The target is a YwpF-like protein from Bacillaceae.

Target sequence: MKTFRLKGLQLVFPGEESPEQQPVPFQDGLVINREEGDQMWLVDARLPEAGDDVQAMFDEMQETGERFVMDVTITDESNDPATMVGSVRETLPLSEGFSVLFDAYMALQQEEVFNYILESLVEDGYSGKELIEEFKNRKADQGAWSEQVAKTLYEEAAKEDASIPTQDEGK

Starting minibinder: GITEKEYEELVEKFEKFKASGKYSDEEIDNAERLLYFLEIYVKAGEKFKSDEFVDEVVDYLKKELN

In silico complex, binder last:
Amino acid sequence: MKTFRLKGLQLVFPGEESPEQQPVPFQDGLVINREEGDQMWLVDARLPEAGDDVQAMFDEMQETGERFVMDVTITDESNDPATMVGSVRETLPLSEGFSVLFDAYMALQQEEVFNYILESLVEDGYSGKELIEEFKNRKADQGAWSEQVAKTLYEEAAKEDASIPTQDEGK
Amino acid sequence: GITEKEYEELVEKFEKFKASGKYSDEEIDNAERLLYFLEIYVKAGEKFKSDEFVDEVVDYLKKELN
Repeated sequence: MKTFRLKGLQLVFPGEESPEQQPVPFQDGLVINREEGDQMWLVDARLPEAGDDVQAMFDEMQETGERFVMDVTITDESNDPATMVGSVRETLPLSEGFSVLFDAYMALQQEEVFNYILESLVEDGYSGKELIEEFKNRKADQGAWSEQVAKTLYEEAAKEDASIPTQDEGK
Repeated sequence: GITEKEYEELVEKFEKFKASGKYSDEEIDNAERLLYFLEIYVKAGEKFKSDEFVDEVVDYLKKELN
């Protein structure tokens, strides 16, 4: 079991034309890699005294069990975010504010991400040196990355008239 | 779940673990972060609902700090 400081958290929801990012206004948090069996991670985000709307949103998400894309940055604010799929496990009211605990798994492994970039570039007609240069550029653009992964996952779920699958279902 | 008494016992074990000089700064920091996580759920008392995951952390720390 390994832990990391939470340094960034955004929820990424389906939008009309593109996914919509919603930052989570946490003051402190932890990311816990359980390291055993199911590849599930845990994200603890501790929010300040919040308006009733924010806590009610997470309470609703816990009740429905809906899954959503999460951008999670650990250790240092300047690190690249990890794109995860998560759901609300628990909300815990505190004396000031509340804690939200998420169950999460990695949306794609790093190798799958690189393969996706390369396939996209080949489809766009890149080859040779131009392919190599554009691959490097897209690897460096983490913001557009997360948006593109989220769009793919939500489009695939919509084709099945379903939510994003769980780790166990996605096999 | 975890009681306040069980939490205090883990803190005592952690202080011995840290003082032993046998472990890296990373191992010490990792255990300390898990204790910080547990502290809020201990203080929440009957509002506490995450028993399965909290039990997992408690069991891990009992094993790691022993």

All structures and outcomes here are computed predictions, untested by experiment.

Would the I28V + I40R + Y41R + F48Y candidate hurt the binder's predicted grip on the target?

Result: No, it would improve it, and this becomes the parent sequence. On binder helix 2, I40 and Y41 offered only nonpolar contact. R40 adds salt bridges to target D28 and D44, and R41 to target D44 and E90. Loop residue Y48 rests more fully against target L92, while V28 stays off the interface. Charge pairing plausibly helps, though no swap is isolated.

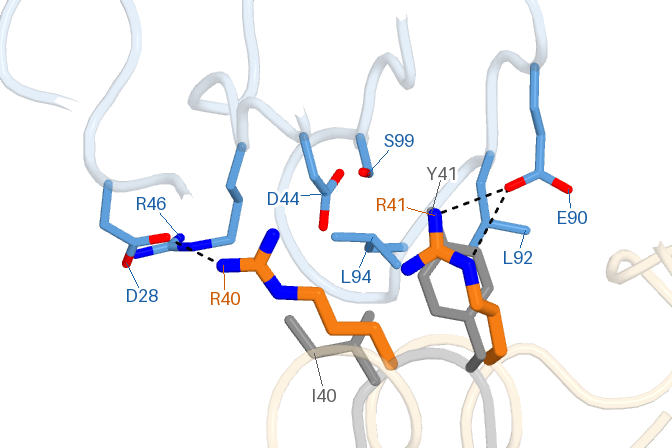
I40R and Y41R near target D28, D44 and E90, with old side chains gray, new ones orange and target residues blue. These views use one predicted model apiece and draw its polar contacts as dashes; the discussion ignores those that don't recur across predictions.

Is L34F + K47E tolerated without loss of predicted affinity?

Result: No, affinity drops. On helix 2, F34 meets the same target residues as leucine (M1, T3 and I32), but binder N30 and V57 lose some contact, so the ring may crowd its neighbours. Loop residue 47 also loses its light touch on target L92 and P93.

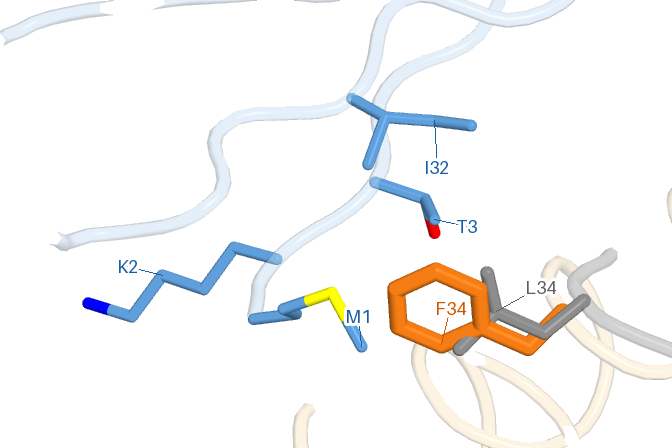
L34F beside target M1, T3 and I32.

Is K47N + E56Y likely to strengthen binding?

Result: No, it probably weakens it. On helix 3, Y56 trades a salt bridge with target R34 for contact with target M1 and a hydrogen bond to target E36, perhaps a poor exchange. N47 loses the loop residue's faint contact.

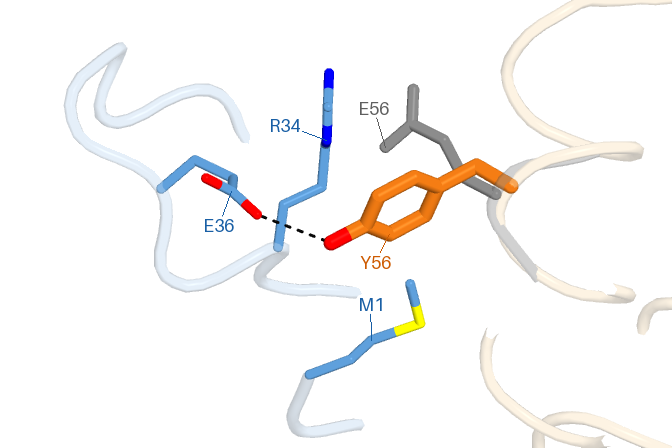
E56Y among target M1, R34 and E36.

Would F37I + E56D hurt the modelled grip?

Result: Yes, severely. On helix 2, F37 lies against target I32, D44 and L101. The smaller isoleucine gains target L30 but misses L101, and binder R41 loses its bridge to target D44. D56 still pairs with target R34 but sits near the like-charged target E36. Either swap could be responsible.

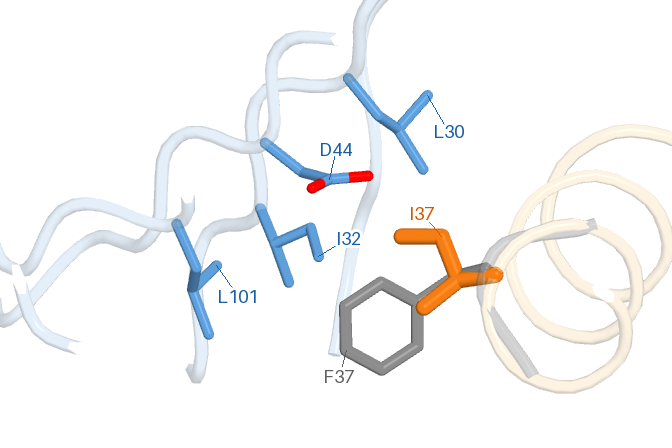
F37I with target L30, I32, D44 and L101.

Is N30W + R33Y + Y36L + R41T tolerated without loss of predicted affinity?

Result: No, the loss is large. The model cannot place this binder reliably, so its new contacts are unknown. These helix 2 swaps remove the side chains that hydrogen-bond to the target's first residues (N30 and R33), along with R41's charge.

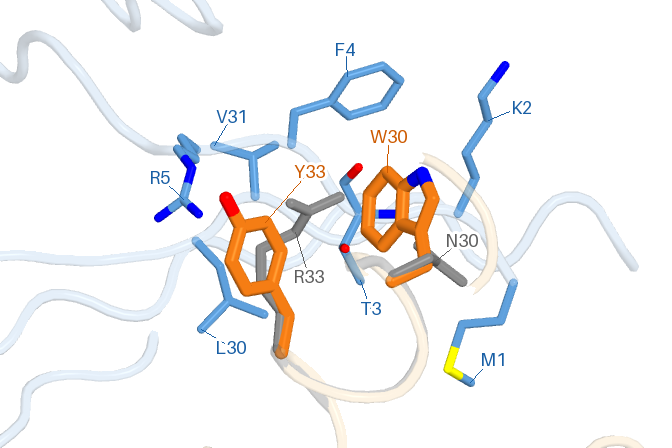
R33Y and N30W near target M1, T3 and R5, with the candidate laid onto the parent sequence's pose.

Is L34E + Y36L likely to strengthen binding?

Result: No, it probably weakens it greatly. E34 loses target I32 and brings a charge to a largely nonpolar patch, a likely cost. L36 moves from grazing target D28 and R46 to touching target L30.

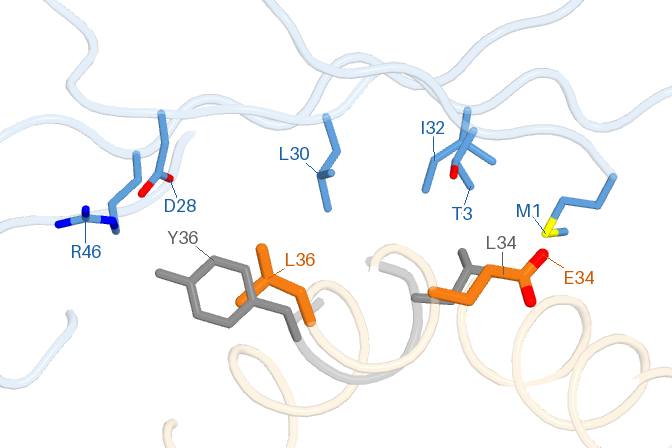
L34E and Y36L near target M1, T3, L30 and I32.

Would N30D + R41K + Y48M + Y60V hurt the predicted grip?

Result: Yes, badly. No dependable binding geometry emerges. K41 keeps its charge and M48 stays nonpolar, but aspartate lacks N30's hydrogen-bond donor, and valine lacks the ring and hydroxyl that helix 3's Y60 presents to target M1. The causes cannot be separated.

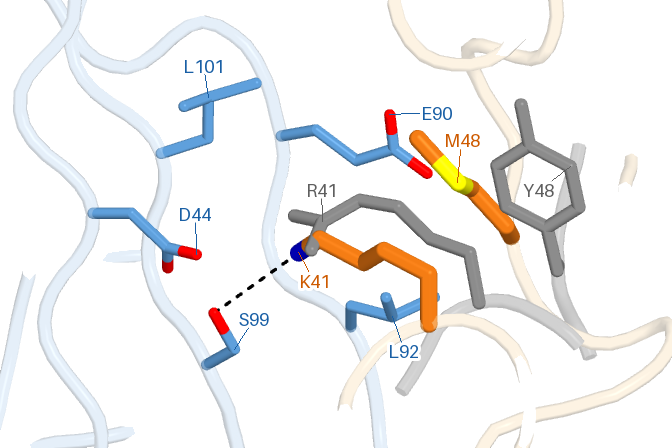
R41K and Y48M near target D44, E90 and L92.

Is R40M + Y48E + E56A + V57S tolerated without loss of predicted affinity?

Result: No, affinity falls. M40 gives up its salt bridges and only skims target L92 and L94, E48 leaves target L92, and A56 touches target R34 without pairing charges. S57 still meets target M1. Several losses may add up.

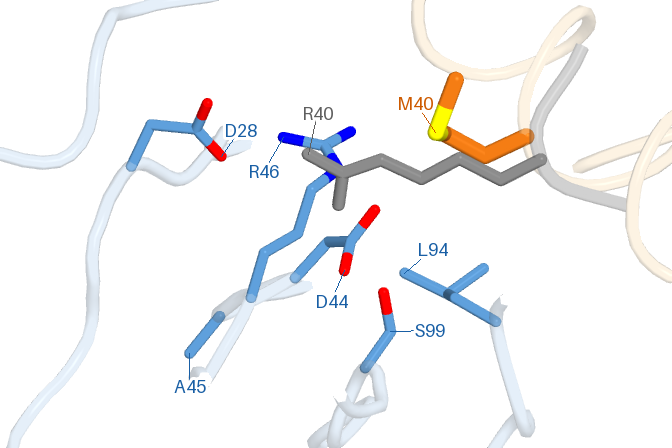
R40M near target D28, D44 and L94.

Is E15K + N30Q likely to strengthen binding?

Result: No, binding is predicted to be much weaker. Position 15, on helix 1, is off the interface, which points to position 30. Asparagine hydrogen-bonds to the backbone of target M1 and T3 and to the T3 side chain. Glutamine, one carbon longer, merely touches T3, suggesting that the amide's exact placement matters.

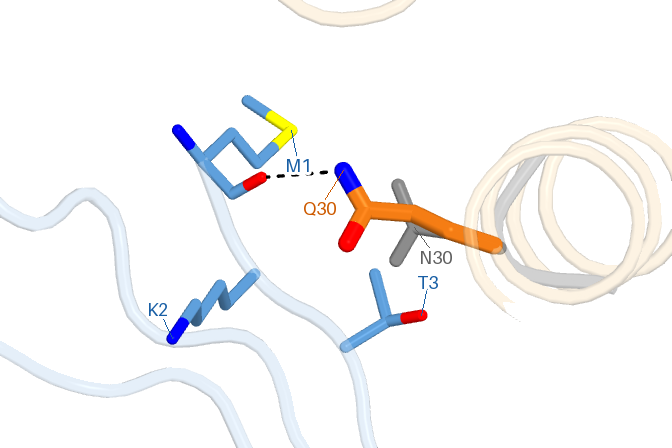
N30Q beside target M1, K2 and T3.

Would N30L + V57I hurt the modelled grip?

Result: Yes, it would weaken binding sharply. Leucine is close to asparagine in size and touches target T3, but its side chain cannot hydrogen-bond. I57 still meets target M1, while binder F53 and Y60 lose it. Missing hydrogen bonds are again a likely cause, though I57 may contribute.

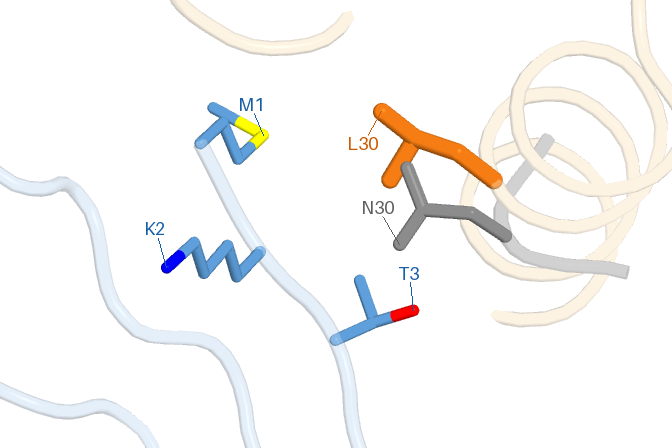
N30L beside target M1, K2 and T3.

Is A44V + F53Y + V57Y + Y60I tolerated without loss of predicted affinity?

Result: No, the drop is steep. The complex is too uncertain to read contacts from. The swaps enlarge helix 2's A44, which sits against target L92, and reshape the helix 3 residues around target M1, so crowding is one possibility.

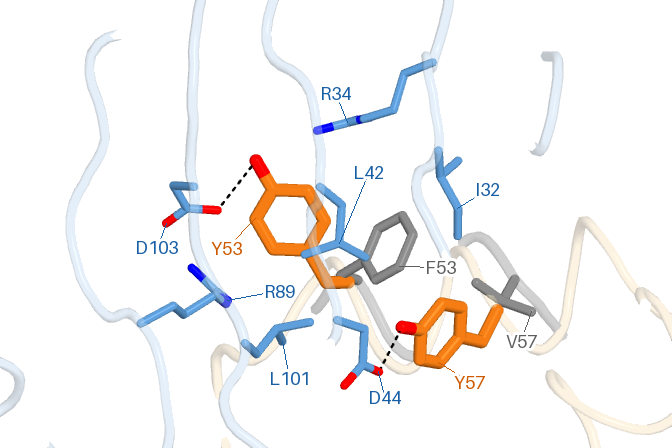
F53Y and V57Y near target I32, R34 and L42.

Is R41E + Y60F likely to strengthen binding?

Result: No, it is probably neutral. E41 forfeits the bridges to target D44 and E90, and F60 keeps contact with target M1 without the hydrogen bond. Binder Y36 gains hydrogen bonds to target R46, which may compensate. Neither lost interaction looks indispensable, and the parent sequence stays.

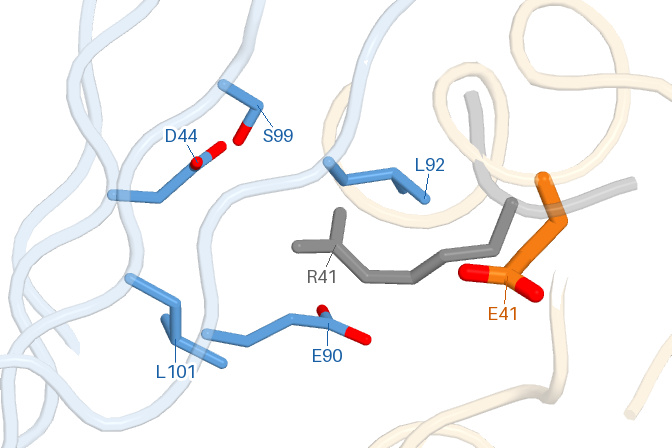
R41E near target D44, E90 and L92.

Would R33N + F53V hurt the predicted grip?

Result: No, it would improve it, giving a new parent sequence. N33 loses a bond to the backbone of target T3 but still bonds to its side chain, and it removes a positive charge beside target R5. On helix 3, V53 keeps target L42, leaves M1, I32 and R34, and gains R89. Reduced repulsion or a better fit could explain the gain.

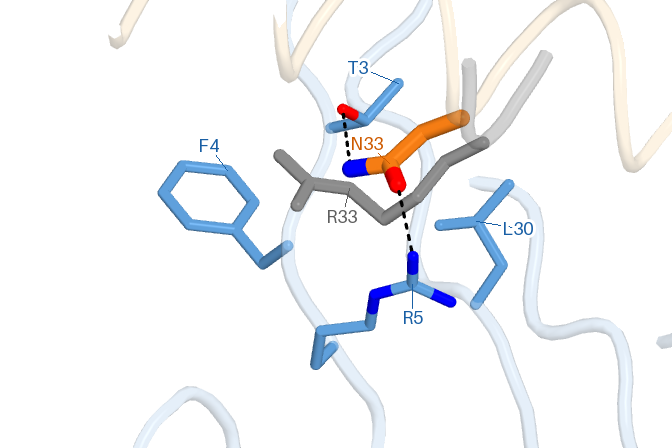
R33N near target T3, R5 and L30.

Is F37L + E46D + V53F + K62R tolerated without loss of predicted affinity?

Result: No, affinity declines. L37 loses target I32 and L101, while the restored F53 regains target M1 and I32 but leaves R89. Binder positions 46 and 62 make no lasting contact. As with F37I, losing the ring at 37 is a suspect.

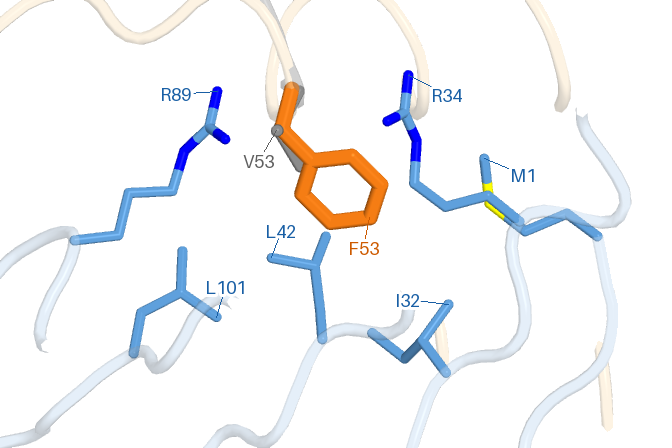
V53F among target M1, I32, L42 and R89.

Is Y48R + Y60L likely to strengthen binding?

Result: No, it probably weakens it. R48 gives up tyrosine's contact with target E90 and only grazes target L92. L60 touches target M1 without a hydrogen bond. The F60 candidate lacked that bond too and held steady, so losing a ring at either position may matter more.

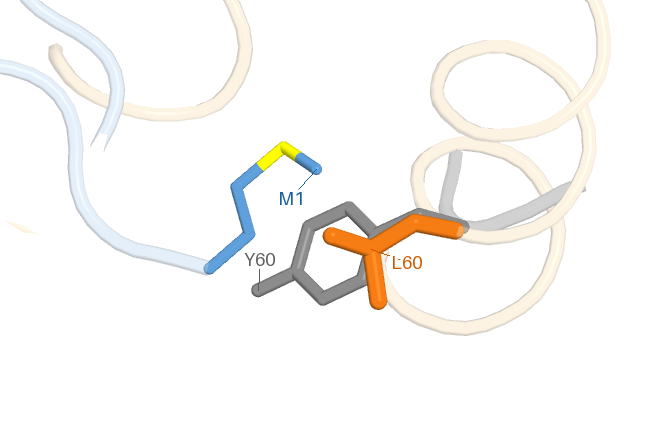
Y60L beside target M1.

Would R41Q + E52G hurt the modelled grip?

Result: Yes, it would weaken binding. Q41 loses its bridges to target D44 and E90, and G52 loses helix 3's bridge to target R89. Since the R41E candidate held steady, suspicion leans toward G52, especially as glycine tends to destabilize helices.

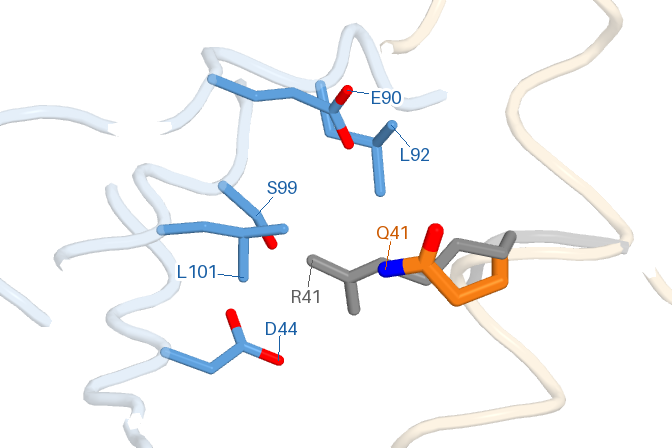
R41Q near target D44, E90 and L92.

Is N33L + R40D tolerated without loss of predicted affinity?

Result: Yes, affinity is about unchanged, and the parent sequence stays. L33 exchanges the hydrogen bond to target T3 for nonpolar contact with target T3 and R5. R40 paired with target D28 and D44 but sat near the positive target R46, whereas D40 pairs with R46 and touches target L94. Gains and losses may cancel.

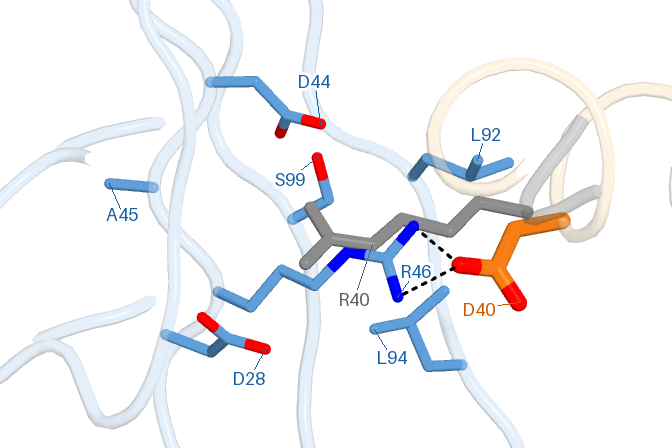
R40D near target D28, D44, R46 and L94.

Is N33P + R40D likely to strengthen binding?

Result: Yes, likely, and it becomes the parent sequence. D40 again pairs with target R46, despite lying near target D44. P33 touches only target L30, while binder N30 gains a backbone hydrogen bond to target T3. Only position 33 differs from the previous candidate, so proline outdoes leucine here, perhaps by adjusting the helix near N30.

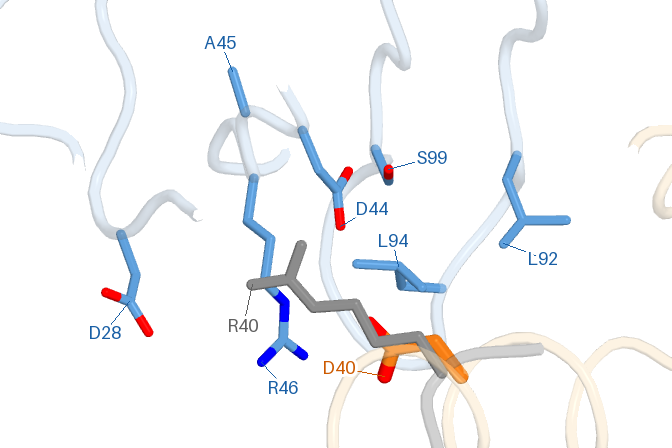
R40D with target D44, R46 and L94.

Would E12K + D40R hurt the predicted grip?

Result: Yes, it would weaken binding. Position 12, on helix 1, makes no steady contact. R40 recovers its bridges to target D28 and D44 but replaces attraction to target R46 with repulsion. With P33 present, pairing with R46 seems preferable, although an indirect effect of K12 is possible.

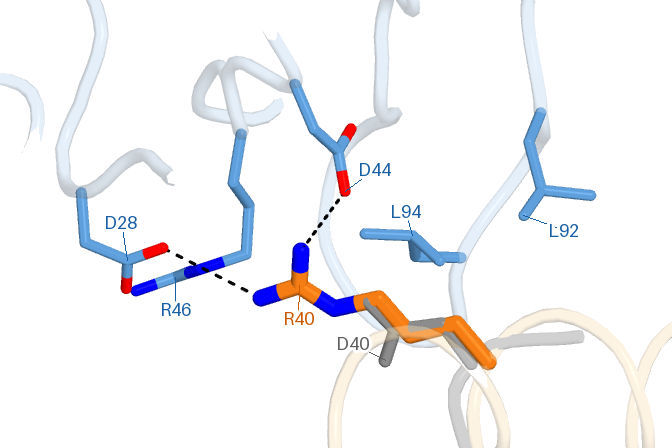
D40R near target D28, D44 and R46.

The best design overall comes from the N33P + R40D candidate. Relative to the start it carries I28V + R33P + I40D + Y41R + F48Y + F53V, and it is predicted to bind far better, with a confidently modelled interface.

Final sequence: GITEKEYEELVEKFEKFKASGKYSDEEVDNAEPLLYFLEDRVKAGEKYKSDEVVDEVVDYLKKELN

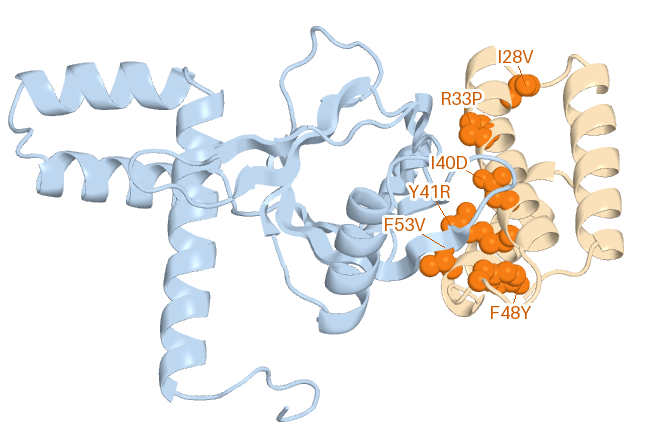
The whole final complex, with the target pale blue, the binder pale orange and side chains that differ from the start as orange spheres.

The predictions favor a binder whose second and third helices carry the interface. The clearest preference is for asparagine at binder position 30, hydrogen-bonding to target M1 and T3. Every candidate replacing it fares far worse. Nonpolar contact comes from leucine at 34 against target M1, T3 and I32, phenylalanine at 37 reaching target L101, and V57 and an aromatic ring at 60 against target M1. The favored design also has compact side chains at binder 33 (proline), 44 (alanine) and 53 (valine), and tyrosine at 48.

For charge, the predictions favor binder D40, E52 and E56 facing target R46, R89 and R34, respectively. Binder R41 pairs with target D44 and E90 but appears more replaceable.

They argue against a longer or nonpolar side chain at binder 30, charge or extra bulk at 34, dropping the ring at 37 or 60, and arginine at 40 once P33 is in place. Because every candidate combines swaps, most of these preferences remain inferences.